Fitting a nanobody to a HEAT repeat protein

How do you cover a patch of greasy side chains when acidic ones sit right beside it? Nonpolar groups gain from being buried, while carboxylates resist losing their water unless they get a polar partner in return. That is the problem at this site on a HEAT repeat domain-containing protein from Escherichia coli. The structures and outcomes that follow are all computational predictions, and none has been measured in an experiment.

The target, possibly one domain of the full protein: ININKYDNSDIRDCFVEMLQDKNEEVRIEAIIGLSYRKDKRVLSVLCDELKKNTVYDDIIEAAGELGDKTLLPVLDTMLYLSLIQITE

The starting nanobody: QVQLQESGGGLVQPGGSLRLSCAASGSVFAILSAGWYRQAPGKQREQVATITFRGGTNYADSVKGRFTISRDNAKNTVYLQMNSLKPEDTAVYYCNALLLLDDDGLEESWGQGTQVTVSS

Computed backbone of the complex, before any changes:
């Protein structure tokens, strides 16, 4: 897959528009597309997705791909909660 | 392998109507943007109409008010409704689209073309 071959401001803006789509699958694709392109406009949506009770694997992968330090607090919370559930 | 398949062309009298369809097939998740282009014999290909993911449109001056581009995202299909056709609209019509694939890749593709002939 050559995701970086198609990267410009028009494509990134299209993905930003997709973040507000009513269809969850469209929103997830937008999160993936922006995270691979390192577009920080995805940060708030990505953070909100990471705070949900059930987090899709694609969202976790996108968080890793974006690699923004502002996600560390929410990622640490998720790890802590997972450890508590395992010991219970 | 992804493909764009145009359909709906043909022979029509002046003042008539045709509806072109462009369906994306293969492992296509969505059409991000698309457009219709046309080329008459001996002329350069020209943009006729474009449409964005959210449905924003742009038209060539020569077709404004007569042609309408639209899309059906559930069917991965783009349409061109052509009304009040004139002999000057005679051309091969091509669709072009930027496709978001199921593997998150992007691909720009062209259809094979469909002939529209407007003749009395």
């Amino acid at each position: 897959i050559n995701i970086n071959k198609y990267d410009n401001s028009d494509i990134r803006d299209c993905f930003v528009e997709m973040l507000q789509d009513k269809n969850e699958e469209v929103r997830i694709e937008a999160i993936i597309g922006l995270s691979y392109r390192k577009d920080k406009r995805v940060l708030s949506v990505l953070c909100d997705e990471l705070k949900k009770n059930t987090v899709y694997d694609d969202i976790i992968e996108a968080a890793g791909e974006l690699g923004d330090k502002t996600l560390l607090p929410v990622l640490d919370t998720m790890l802590y909660l997972s450890l508590i559930q395992i010991t219970e | 392998q992804v493909q764009l398949q145009e359909s709906g062309g043909g022979l029509v009298q002046p003042g008539g109507s045709l509806r072109l369809s462009c369906a994306a097939s293969g492992s296509v998740f969505a059409i991000l943007s698309a457009g219709w282009y046309r080329q008459a014999p001996g002329k350069q290909r020209e943009q006729v109409a474009t449409i964005t993911f959210r449905g924003g449109t742009n038209y060539a001056d020569s077709v404004k008010g007569r042609f309408t581009i639209s899309r059906d995202n559930a069917k991965n299909t783009v349409y061109l409704q052509m009304n009040s056709l004139k002999p000057e609209d005679t051309a091969v019509y091509y669709c072009n689209a930027l496709l978001l694939l199921d593997d998150d890749g992007l691909e720009e593709s062209w259809g094979q073309g469909t002939q529209v002939t407007v003749s009395s």

Numbering runs sequentially along each chain rather than following an antibody scheme. The nanobody reaches the target with its three binding loops: Phe29 and Leu32 in CDR1, Phe53 and Arg54 in CDR2, and Leu98, Leu100, Asp104 and Leu106 in CDR3. Each round mutates the parent sequence, meaning the best design so far, and is judged against it.

1. What happens with valine in place of Leu100 and aspartate in place of Leu106, both in CDR3? The pair is expected to reduce affinity. In the parent, Leu100 rests on the target's Phe15 and Glu29, and Leu106 covers its Tyr6 and Ile11. The variant cannot be placed with confidence. Shortening one leucine and putting a charge on a nonpolar patch could each be costly, so both mutations are dropped without either taking the blame.

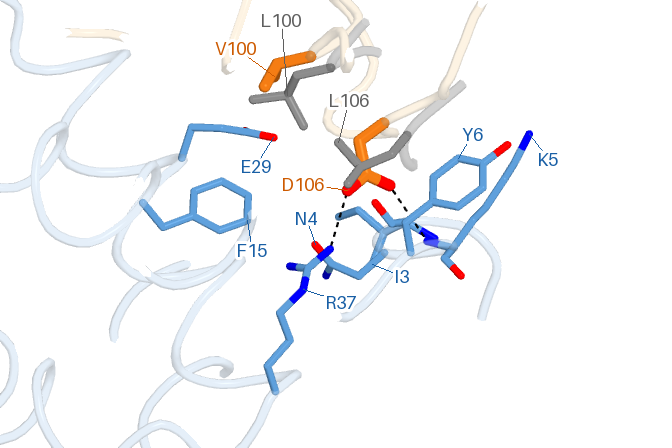
Valine at 100 and aspartate at 106 near the target's Tyr6, Phe15 and Glu29, with old side chains gray, new ones orange and target residues blue. Dashes in these pictures mark polar contacts in a single prediction; the text follows the consensus of the predictions, so the two can differ.

2. How does asparagine fare in place of Gly105 in CDR3? It brings a predicted gain and joins the parent sequence. Glycine only grazes the target's Ile1, whereas asparagine forms a hydrogen bond to the backbone of the target's Asn2. A neutral amide suits an exposed stretch of main chain, and the added bond probably accounts for the gain.

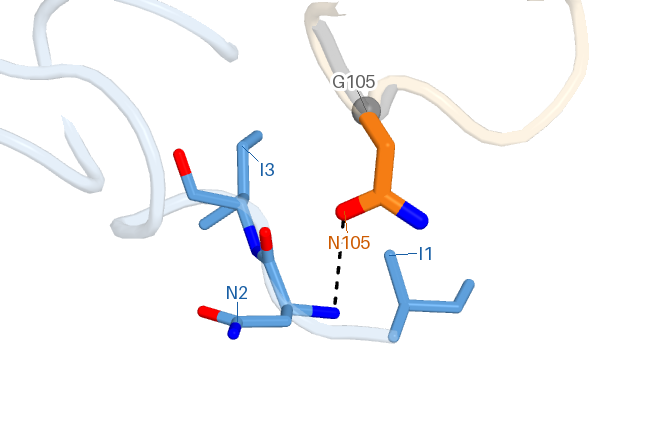
Asparagine in place of Gly105, with the target's Ile1, Asn2 and Ile3.

3. What about tyrosine in place of Phe29 with proline in place of Leu32, both in CDR1? This is predicted to be severely damaging. Phe29 lies across the target's Glu25, Val26 and Glu29, while Leu32 sits against its Cys14, Phe15 and Met18. No reliable binding arrangement emerges for the variant. Proline has less reach than leucine and restricts the backbone, but this round cannot separate its effect from the tyrosine's.

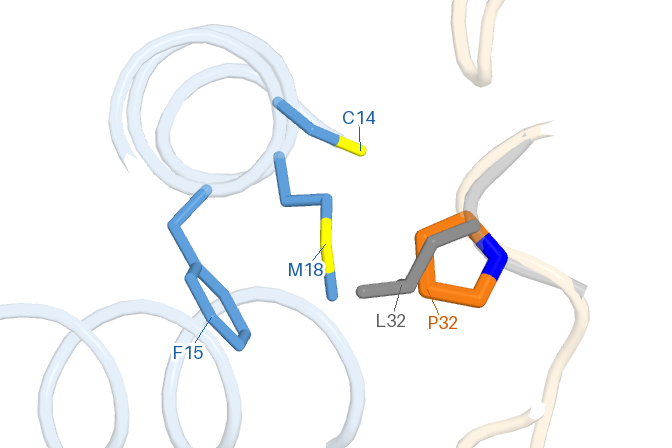
Proline in place of Leu32, laid onto the parent's pose near the target's Cys14, Phe15 and Met18.

4. And proline in place of Arg54, in CDR2? It is predicted to improve binding and is carried forward. Both residues pack against the target's Glu17, so the contacts do not explain the gain. Arginine makes no salt bridge there despite its complementary charge, and proline may help by stiffening the loop.

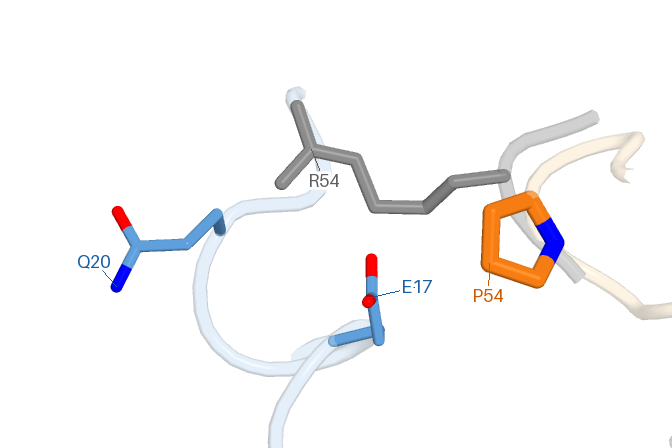
Proline in place of Arg54, with the target's Glu17 and Gln20.

5. What comes of aspartate in place of Asn105 and leucine in place of Glu108, both in CDR3? The result is a large predicted loss. The parent's Asn105 bonds to the backbone of the target's Asn2, and its Glu108 both touches the target's Tyr6 and makes a backbone hydrogen bond to it. The variant's position on the target is uncertain. Aspartate lacks asparagine's side-chain hydrogen-bond donor, which may matter, though the leucine could equally be responsible.

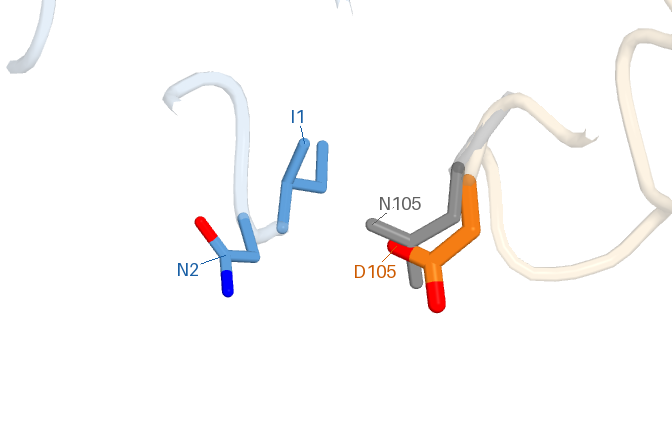
Aspartate in place of Asn105, laid onto the parent's pose beside the target's Ile1 and Asn2.

6. How does the design respond to asparagine in place of Phe29 in CDR1 and leucine in place of Asp104 in CDR3? It is far inferior by the score. The parent's Asp104 touches the target's Ile1 and Ile32 but lies close to the like charge of Glu29. Leucine removes that charge, while asparagine gives up the broad ring covering the target's Glu25, Val26 and Glu29. With no trustworthy model of the complex, any benefit from one could be hidden by the other.

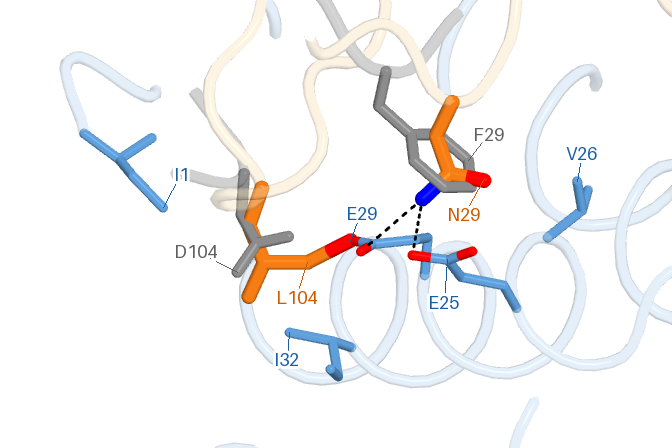
Asparagine at 29 and leucine at 104, with the target's Ile1, Glu25, Val26, Glu29 and Ile32.

7. What does proline do in place of Asp103 in CDR3? It is predicted to impair binding badly. Asp103 only brushes the target's Ile1, yet the variant has no convincing docked position. So small a contact cannot explain the loss; the aspartate may instead help the loop hold its shape.

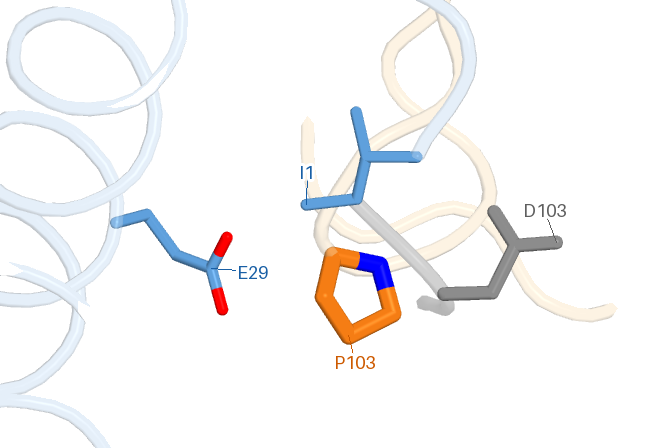
Proline in place of Asp103, laid onto the parent's pose near the target's Ile1 and Glu29.

8. What follows from lysine in place of Asp104? It is predicted to be tolerated, with essentially no change, and the parent stays. Lysine keeps the contact with the target's Ile1 and replaces the repulsion from Glu29 with a salt bridge. However, it no longer touches Ile32, and the binder's Leu32 loses contact with the target's Cys14. Those losses may cancel the better charge pairing.

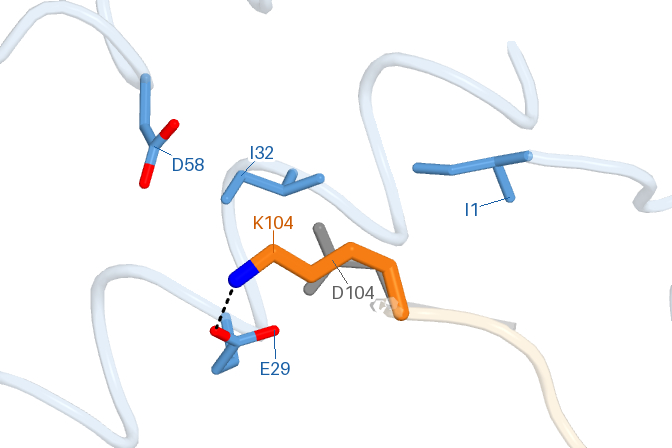
Lysine in place of Asp104, with the target's Ile1, Glu29, Ile32 and Asp58.

9. How about leucine in place of Phe53 in CDR2, with glutamine in place of Glu107 in CDR3? Together they are expected to reduce affinity sharply. Phe53 nestles against the target's Met18 and Val26, while Glu107 hardly reaches its Tyr6. The model finds no dependable fit for the variant. Losing the aromatic ring is a plausible cause, but neither mutation is tested alone.

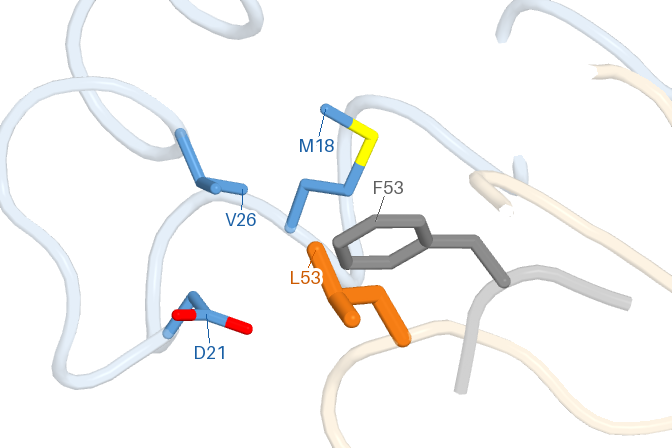
Leucine in place of Phe53, with the target's Met18, Asp21 and Val26.

10. What is the effect of methionine in place of Glu107? A large predicted loss follows. The glutamate has only a glancing contact with the target's Tyr6, yet the methionine variant cannot be confidently positioned. The contacts offer no explanation.

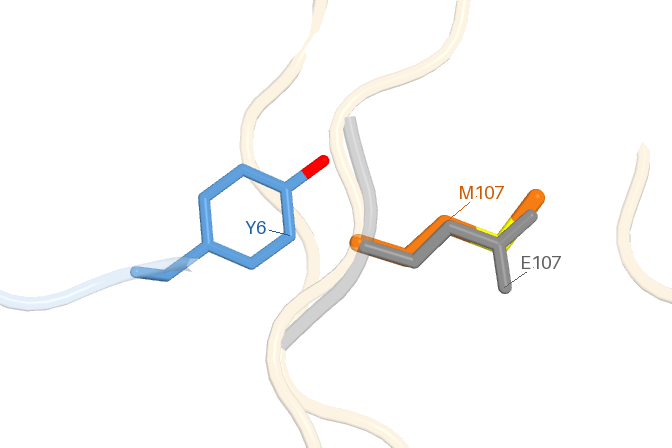
Methionine in place of Glu107, laid onto the parent's pose beside the target's Tyr6.

11. What happens with tyrosine in place of Phe29, this time alone? It is predicted to be highly damaging. One added hydroxyl on the ring that covers the target's Glu25, Val26 and Glu29 leaves the complex without a credible arrangement. The hydroxyl may lack room, or be buried without a partner. This mutation could have been enough to cause the loss in round 3, though the parent has since changed.

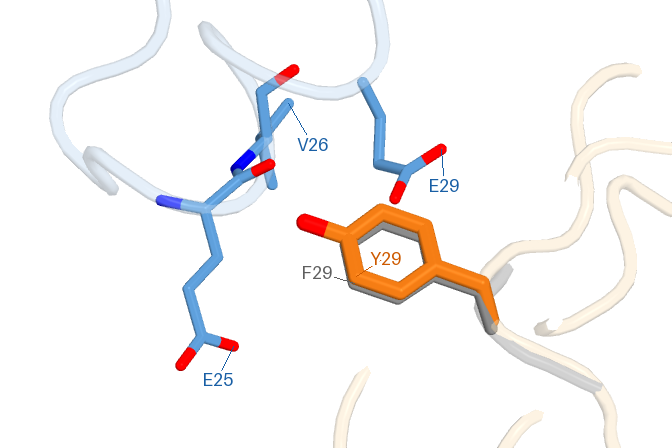
Tyrosine in place of Phe29, laid onto the parent's pose at the target's Glu25, Val26 and Glu29.

12. How does methionine do in place of Phe53? By the score, it is much inferior. The parent's ring packs against the target's Met18 and Val26, and without it the docking becomes unreliable. Methionine and the leucine of round 9 are both nonpolar, which suggests that this spot needs the size and flat shape of phenylalanine as well as its greasiness.

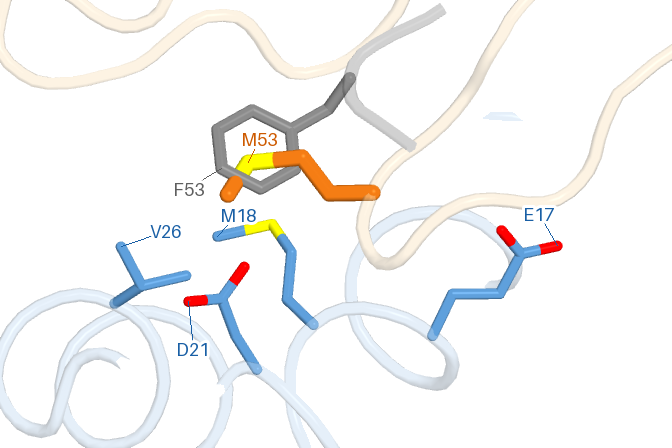
Methionine in place of Phe53, with the target's Glu17, Met18, Asp21 and Val26.

13. And isoleucine in place of Asp103? The mutation is expected to reduce affinity greatly. As with proline, trading away a residue that scarcely meets the target's Ile1 leaves no well-defined complex. Both replacements are nonpolar, so this part of the loop may need a polar side chain or aspartate's backbone preferences.

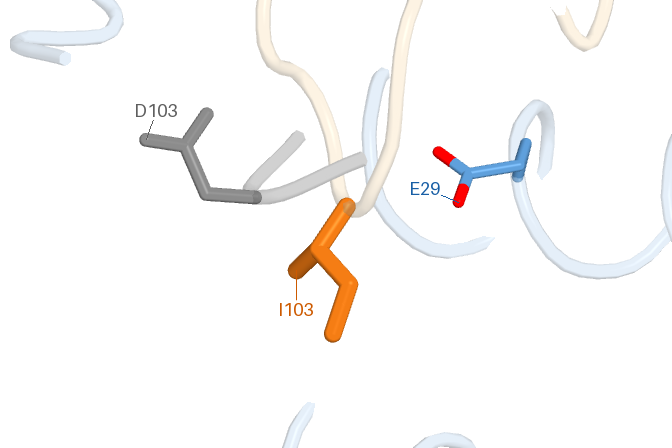
Isoleucine in place of Asp103, with the target's Glu29.

14. What comes of tyrosine in place of Leu32? It is predicted to impair binding severely. Leucine fits against Cys14, Phe15 and Met18 on a target helix, while the tyrosine variant yields no reliable placement. Taken with the proline of round 3, this hints at a spot suited to a medium aliphatic side chain, where a hydroxyl-bearing ring is probably too bulky.

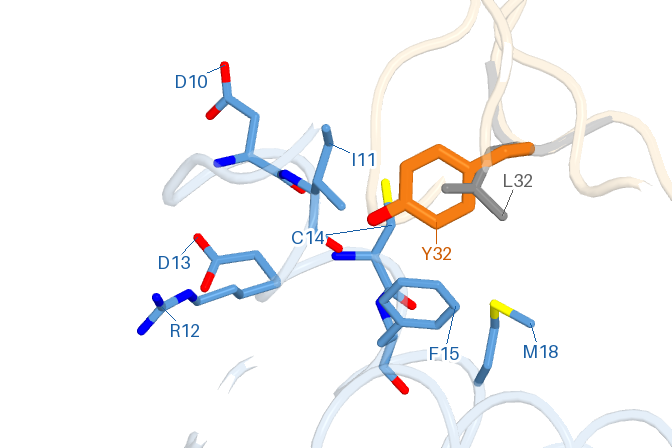
Tyrosine in place of Leu32, laid onto the parent's pose near the target's Ile11, Cys14, Phe15 and Met18.

15. What about histidine in place of Asn105, with methionine in place of Glu107? The combination gives a large predicted loss. The parent's hydrogen bond to the target's Asn2 and light touch on Tyr6 give way to an uncertain complex. Since methionine alone does similar predicted harm in round 10, little can be concluded about histidine.

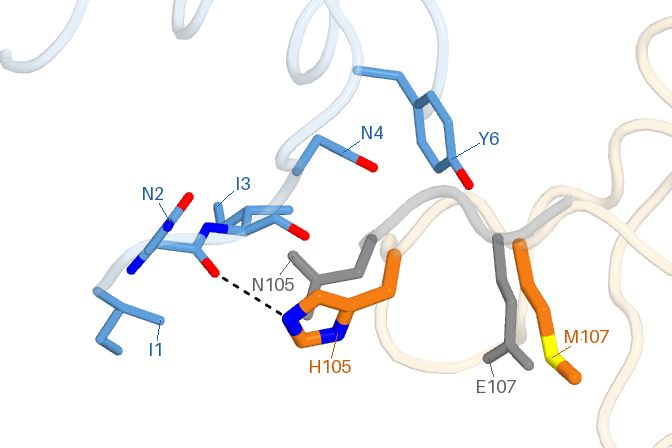
Histidine at 105 and methionine at 107, with the target's Ile1, Asn2 and Tyr6.

16. How does the design fare with serine in place of Asp104 and isoleucine in place of Glu107? The pair is expected to enhance affinity, and both mutations are kept. Serine still touches the target's Ile1, gives up Ile32, and hydrogen-bonds to Glu29, which aspartate's charge opposed. Isoleucine, like glutamate, only skims the target's Tyr6. The new bond is an attractive explanation, but neither mutation is isolated, and the contacts do not show why isoleucine is accepted where methionine is not.

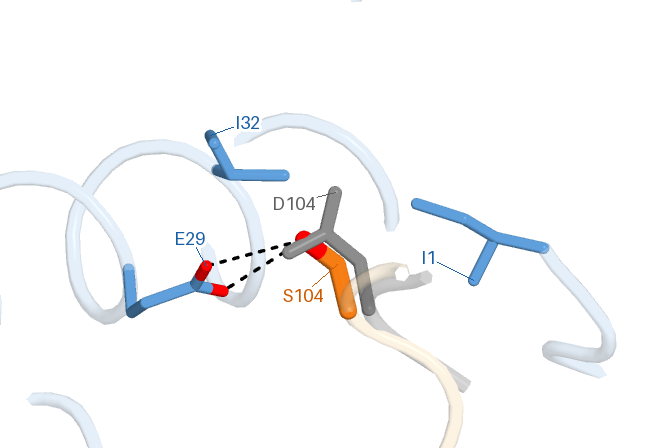
Serine in place of Asp104, with the target's Ile1, Glu29 and Ile32.

The best design overall carries Pro54, Ser104, Asn105 and Ile107. It is far superior to the starting nanobody by the score, although its predicted interface is only moderately confident.

Its sequence: QVQLQESGGGLVQPGGSLRLSCAASGSVFAILSAGWYRQAPGKQREQVATITFPGGTNYADSVKGRFTISRDNAKNTVYLQMNSLKPEDTAVYYCNALLLLDDSNLIESWGQGTQVTVSS

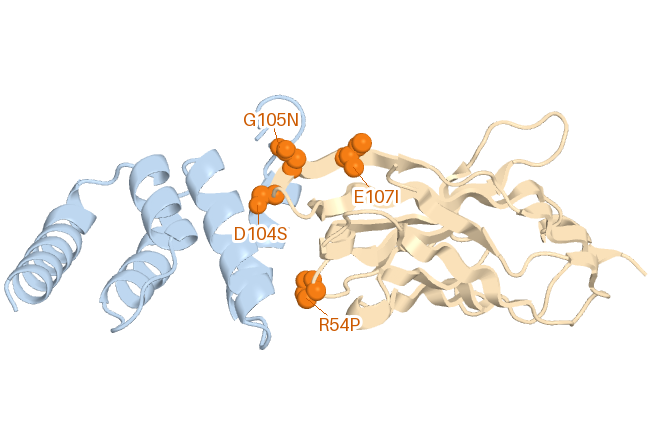
The final complex, with the target pale blue, the binder pale orange and side chains that differ from the start as orange spheres.

So what does this target want? The predictions favor a closely fitted nonpolar core: the binder's Phe29 over the target's Glu25, Val26 and Glu29, Leu32 on Cys14 and Met18, and Phe53 on Met18 and Val26. In CDR3, Leu100 covers the target's Phe15 and Glu29, while Leu98 and Leu106 cover its Tyr6 and Ile11. The evidence for these three is thinner, since Leu98 is never mutated and the other two change only together.

Around that core, the predictions favor neutral hydrogen-bonding side chains: asparagine at 105 for the backbone of the target's Asn2 and, in company with Ile107, serine at 104 for its Glu29. They also favor proline at 54 beside the target's Glu17, and keeping Glu108, with its backbone hydrogen bond to Tyr6. They argue against tyrosine at 29 or 32, giving up the ring at 53, proline or isoleucine at 103, and methionine at 107. As those last two positions suggest, a residue that hardly meets the target is not necessarily free to change.